# Mutational analysis of a minibinder against a DUF4440 protein

The target is a bacterial DUF4440 domain-containing protein.

Target sequence: MDEFSAKIEALEHLWMRAWMQRDRNQMKALAARDFIFLLGSENPTILDRASWLEAATTRFRCTGYRFDEVYVRRHGNVAVFATRVGLEAKMGNHDWSGDSWVTDLWQKSKVRRKWKLVERVLSRPDGDEQMSAAIRSMQLWR

Starting binder sequence: SNPAKYLMQILHILLALLARSEGPITKEEVFEQFRELAERVGDPELAEELERIFDEVLRRLGLTSGRFSAEEFDRLGRRFLIEIYRRFRGR

Computed backbone of the complex, before any changes:
Amino acid sequence: MDEFSAKIEALEHLWMRAWMQRDRNQMKALAARDFIFLLGSENPTILDRASWLEAATTRFRCTGYRFDEVYVRRHGNVAVFATRVGLEAKMGNHDWSGDSWVTDLWQKSKVRRKWKLVERVLSRPDGDEQMSAAIRSMQLWR
Amino acid sequence: SNPAKYLMQILHILLALLARSEGPITKEEVFEQFRELAERVGDPELAEELERIFDEVLRRLGLTSGRFSAEEFDRLGRRFLIEIYRRFRGR
């Protein structure tokens, strides 16, 4: 694993630990202002940063994770991180543990020189309408 | 048509363009991919709707050149996905 991939993976572990700890300030520090979270399903749903922060610190609980094969590719100031993640997670009382594909985009500003998470996609092969509906209920912008 | 049904396929298009581009990404490349998607899913009106929304987002962001850096394209892509979702959610 090269030095850049190790840097991005370290940021990914910081993100996952912040989610597990419900650390709103740390997630806010790691995420860009225009960050989005997308739930990949037959009925995809999106949370903006504020909606994600609220969901991740209240109903969408993560208590464990494990990354499998990690893929990182850099294109200038944008980096793609992808892996299969085993999650121990719940949305309210709905168990959402299992394997998911995660694809994250990180972006570095030349002025700020910091990598920020600009996009996270979690997807599963099977649809889960209960999860999709729960995510929709957490959207703050409407 | 309901473009929000295809958010994952649209996301894949945006990520593929971003991942393989070494120079500016062009509006023409994006619209070609929207047309290919519309053909693949059998929805002939989808491409026109996606193009219309994409142009509206470009206008709001002041991105008039039709050529985008990776950073501009990534920001544009997020706004575009949100706009599709907000317009068509629950359909």
């Amino acid at each position: 694993m090269d030095e850049f991939s190790a840097k991005i993976e370290a940021l990914e572990h910081l993100w996952m630990r912040a989610w597990m700890q419900r650390d709103r300030n740390q997630m806010k520090a790691l995420a860009a202002r225009d960050f989005i979270f997308l739930l990949g399903s037959e009925n995809p749903t999106i949370l903006d940063r504020a909606s994600w922060l609220e969901a991740a610190t209240t109903r969408f609980r993560c208590t464990g994770y494990r990354f499998d094969e990690v893929y990182v590719r850099r294109h200038g100031n944008v980096a793609v991180f992808a892996t299969r993640v085993g999650l121990e997670a719940k949305m309210g009382n709905h168990d959402w543990s299992g394997d998911s594909w995660v694809t994250d985009l990180w972006q570095k500003s030349k002025v700020r020189r910091k990598w920020k998470l600009v996009e996270r996609v979690l997807s599963r092969p099977d649809g889960d309408e209960q999860m999709s509906a729960a995510i929709r209920s957490m959207q703050l912008w409407r | 048509s309901n473009p929000a049904k295809y958010l994952m396929q649209i996301l894949h298009i945006l990520l593929a363009l971003l991942a393989r581009s070494e120079g500016p990404i062009t509006k023409e490349e994006v619209f070609e991919q929207f047309r290919e998607l519309a053909e693949r899913v059998g929805d002939p009106e989808l491409a026109e709707e996606l193009e219309r929304i994409f142009d509206e987002v470009l206008r709001r962001l002041g991105l008039t050149s039709g050529r985008f850096s990776a950073e501009e394209f990534d920001r544009l892509g997020r706004r575009f996905l949100i706009e599709i979702y907000r317009r068509f959610r629950g359909r």

All structures and binding effects are computed rather than measured, and may be mistaken.

## Trial 1. M8->H

Binder variant M8->H is predicted to be severely compromised relative to the starting design, which serves as the first template. M8 lies against target G40 and V121, whereas the histidine variant cannot be placed reliably. A polar ring presumably suits this nonpolar patch less well than a flexible methionine.

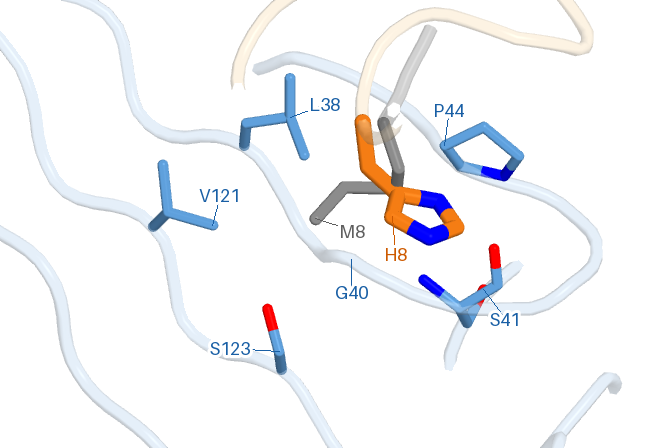
M8->H near target G40 and V121, with the old side chain gray, the new one orange and target residues blue. In every panel, a dashed line is a polar contact in that particular model; the text follows the consensus of the predictions, so the two can differ.

## Trial 2. A19->V

For predicted binding, A19->V is highly beneficial, and the variant becomes the template. A19 forms a backbone hydrogen bond with target H75; valine instead forms one with R73 and rests against V80. Binder L18 and G23 gain backbone bonds to target H75, and binder L15 reaches target T103, although binder M8 loses target V121. The added nonpolar bulk may seat this end of helix 1 more favorably.

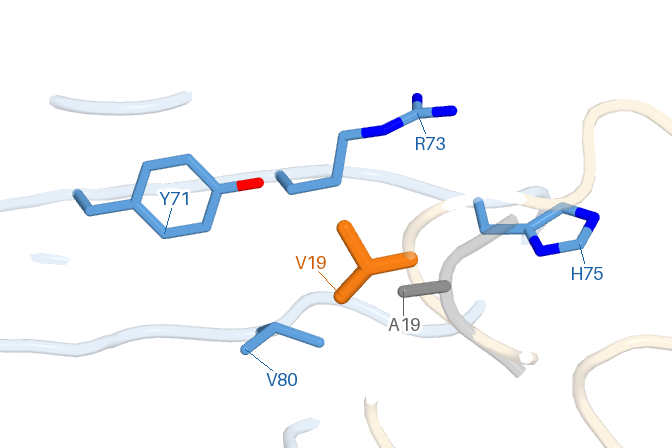
A19->V with target R73, H75 and V80.

## Trial 3. E71->M

E71->M is expected to make a much looser binder than the template. Methionine keeps the glutamate's contacts with target N77 and Q107 and adds K110, but gives up hydrogen bonding to the side chain and backbone of N77. Binder G23 also loses its bond to target H75. Extra packing apparently cannot replace these polar interactions.

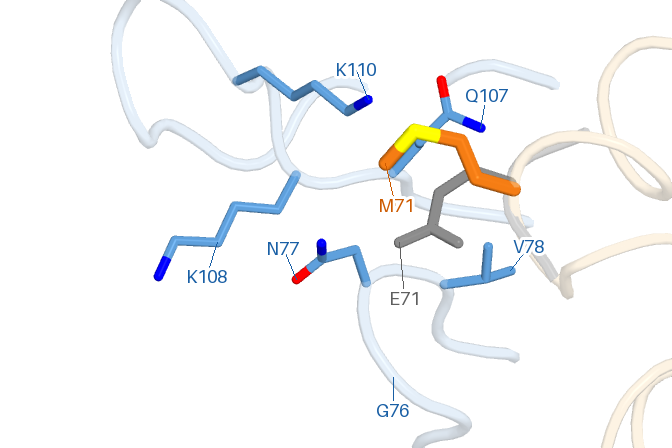
E71->M with target N77, Q107 and K110.

## Trial 4. Y85->V

Per the model, Y85->V probably impairs recognition severely. From helix 4, tyrosine lies against target T45, I46, Q139 and W141 and hydrogen-bonds to T45 and Q139. Valine retains only I46, which suggests that the site needs the reach of the ring, its hydroxyl, or both.

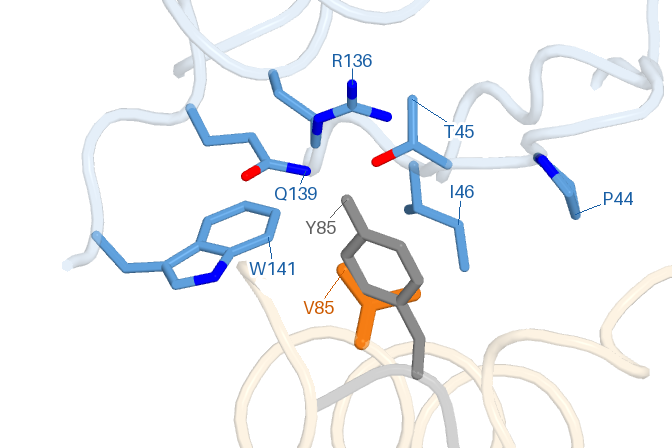
Y85->V with target T45, I46, Q139 and W141.

## Trial 5. I25->H

I25->H is predicted to leave the design binding far less tightly. This loop isoleucine only grazes target H75, and histidine makes no lasting contact. Nearby, binder V19 switches its backbone bond from target R73 to H75, while binder L18 loses its own bond to H75. The cost may therefore be indirect, arising from a change in loop shape.

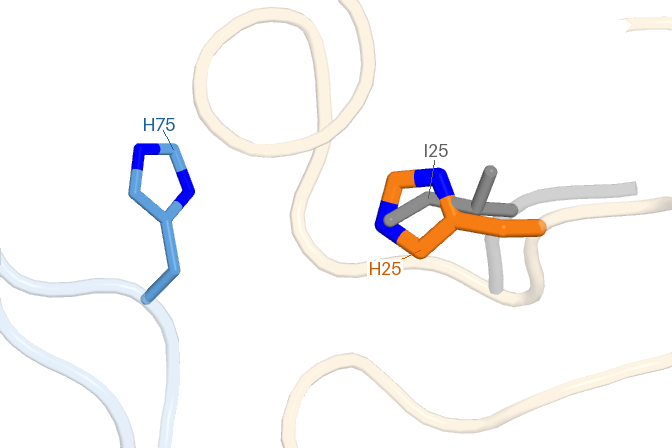
I25->H with target H75.

## Trial 6. Y85->L

Variant Y85->L behaves in the model as a badly compromised binder. No reliable bound arrangement emerges to compare with the tyrosine's contacts around target T45 and Q139. Taken with valine, leucine suggests that hydrophobicity alone is insufficient here.

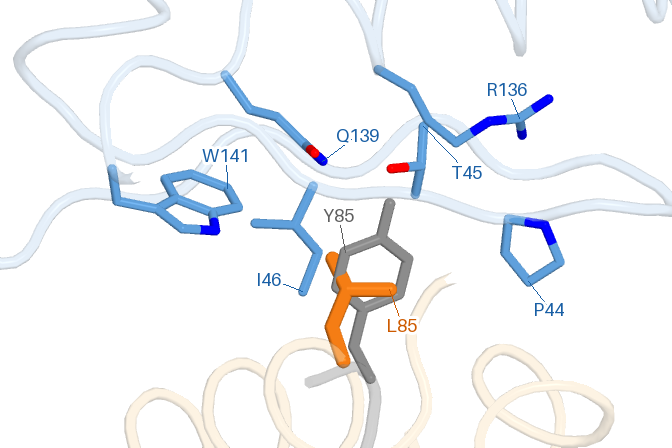
Y85->L with target T45, I46, Q139 and W141.

## Trial 7. L15->F

For computed binding, L15->F is strongly detrimental. Leucine fits against target strand residues T103 and L105, while phenylalanine, despite its size, merely brushes T103. Binder E71 also loses its bond to the backbone of target N77. The rigid ring seems a poor match for this surface.

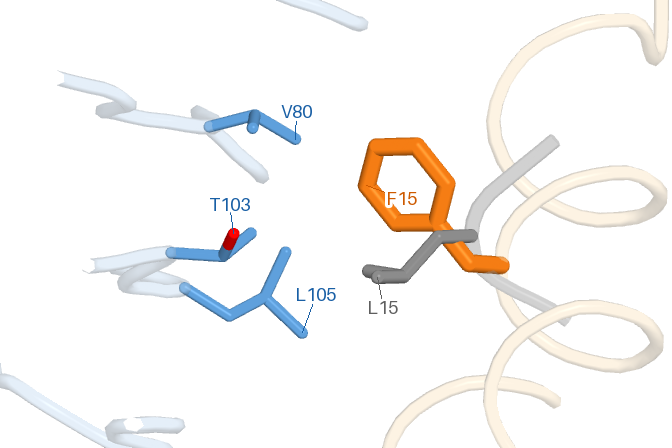
L15->F with target V80, T103 and L105.

## Trial 8. A4->L

A4->L likely makes a tighter binder in the model, and it joins A19->V in the template. Alanine has no persistent partner, whereas leucine lightly touches target P44. This may extend the nonpolar face of helix 1, though so faint a contact hardly explains the gain.

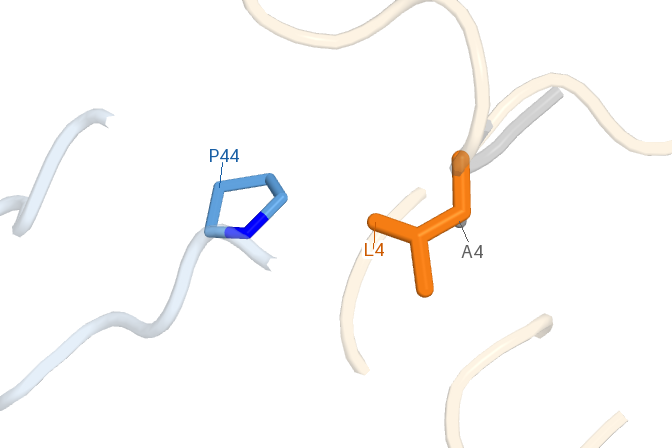
A4->L with target P44.

## Trial 9. R86->F

Per the model, R86->F probably leaves recognition intact, and the template keeps arginine. Both side chains lie against target W141. Phenylalanine also reaches target R142, but binder Y85 loses its contact with W141, so the changes may cancel.

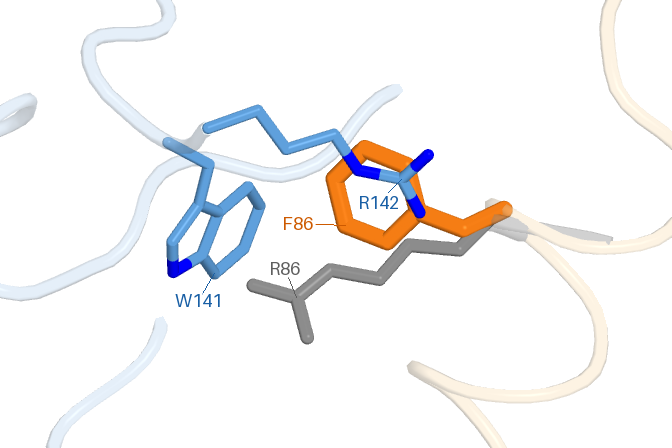
R86->F with target W141 and R142.

## Trial 10. A70->P

A70->P is expected to leave the design binding about as tightly, and is not carried forward. Alanine contacts target H75 and V78, while proline keeps only H75. Contact with V78 from this position appears dispensable.

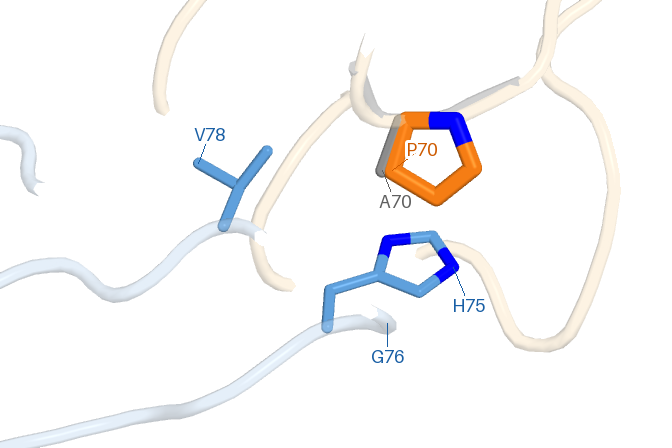
A70->P with target H75 and V78.

## Trial 11. I82->Y

Variant I82->Y behaves as a compromised binder in the prediction. Isoleucine rests on target I36, whereas tyrosine moves to W141. Binder R89 replaces binder R86 against that tryptophan, and binder G23 loses its bond to target H75. The new aromatic contact seems not to repay the loss of I36.

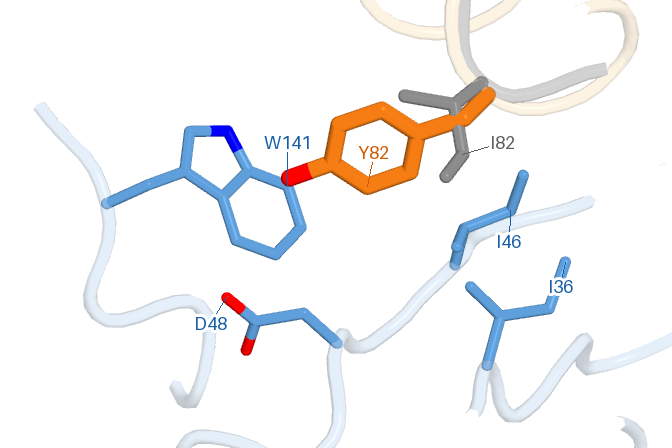
I82->Y with target I36 and W141.

## Trial 12. G23->L

For modelled binding, G23->L is detrimental. The glycine's backbone hydrogen bond to target H75 gives way to simple packing against that residue, and binder R86 loses target W141. Glycine permits backbone angles that leucine disfavors, which may help the loop form this bond.

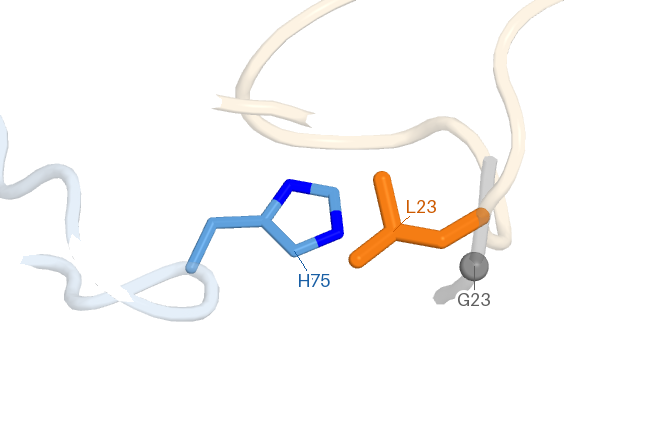
G23->L with target H75.

## Trial 13. M8->F

M8->F is predicted to make a far looser binder. In the current template, methionine contacts target L38 and G40; phenylalanine keeps G40 but trades L38 for S123. Since histidine also fares badly, the difficulty may be the shape of a ring more than its polarity.

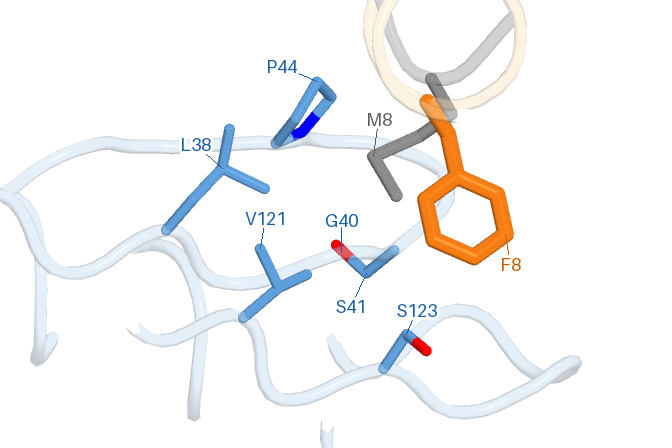
M8->F with target L38, G40 and S123.

## Trial 14. I82->R

According to the model, I82->R probably impairs recognition. Arginine forms a salt bridge with target D48 but abandons I36, and binder R89 again replaces R86 against target W141. As with tyrosine, a new partner appears to be worth less than the original aliphatic fit.

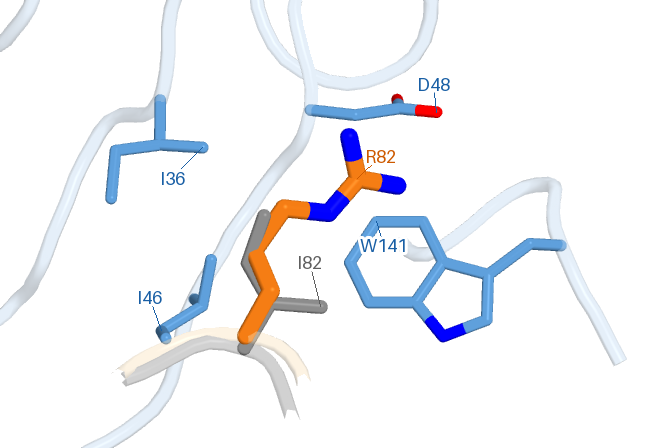
I82->R with target I36, D48 and W141.

## Trial 15. E22->D

E22->D probably leaves predicted binding about as tight, so the template retains glutamate. E22 only skims target H75, while aspartate forms a salt bridge with target R73. Such a pairing may yield little on a loop, where water can compete for both charges.

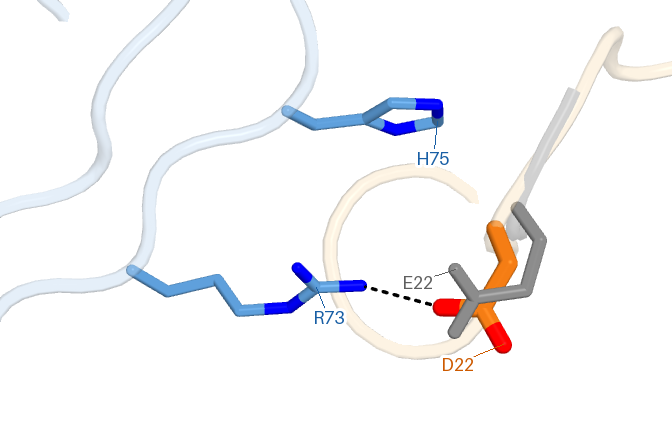
E22->D with target R73 and H75.

## Trial 16. D74->S

Variant D74->S is predicted to be an improved binder and becomes the template. Aspartate sits close to target E119, which is also negatively charged. Serine preserves the contact with target V78, removes the charge and hydrogen-bonds to target Q107. Relief of repulsion and the new bond may both contribute.

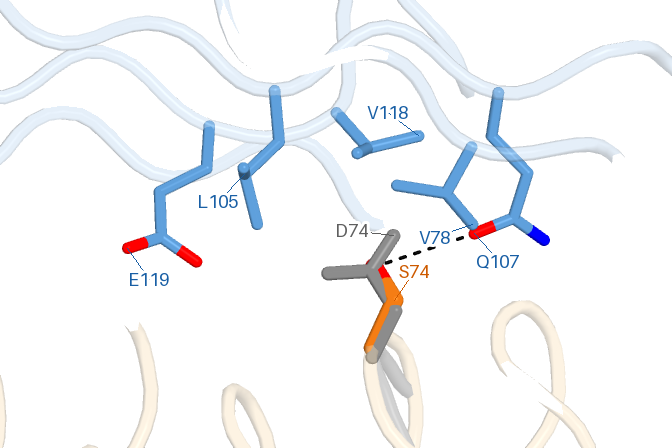
D74->S with target V78, Q107 and E119.

## The final design and the preferences of the target

The best design combines A4->L, A19->V and D74->S. It is predicted to bind far better than the start, with a confidently modelled interface.

Final sequence: SNPLKYLMQILHILLALLVRSEGPITKEEVFEQFRELAERVGDPELAEELERIFDEVLRRLGLTSGRFSAEEFSRLGRRFLIEIYRRFRGR

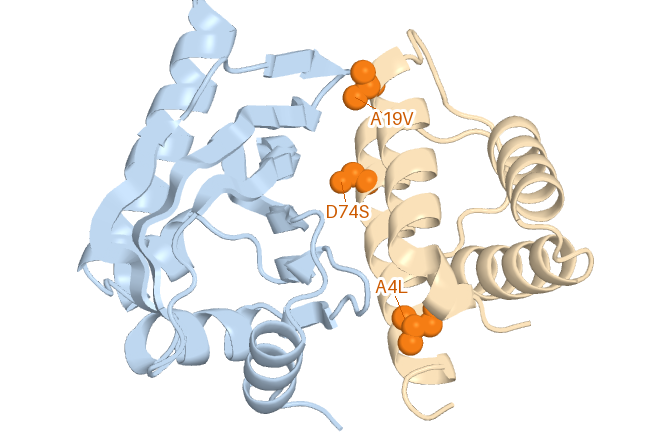
The final complex, with the target pale blue, the binder pale orange and the side chains that differ from the start as orange spheres.

The predictions favor an interface carried by helices 1 and 4 and the loop after helix 1. Helix 1 does best with nonpolar, nonaromatic side chains: leucine at 4 near target P44, methionine at 8 against G40, leucine at 15 against T103 and L105, and valine at 19 against V80. In the loop, binder G23 and I25 appear to support backbone hydrogen bonding to target R73 and H75.

On helix 4, the favored residues are glutamate at 71 near target N77 and Q107, a small neutral serine at 74, isoleucine at 82 against target I36, and tyrosine at 85 bonding to target T45 and Q139. Binder R78 forms a salt bridge with target D34, although no trial tests its importance.

The predictions argue against rings at binder positions 8 and 15, histidine at 25, bulk at 23, a nonpolar replacement at 71, negative charge beside target E119, longer side chains at 82 that leave target I36, and aliphatic substitutes for the tyrosine at 85.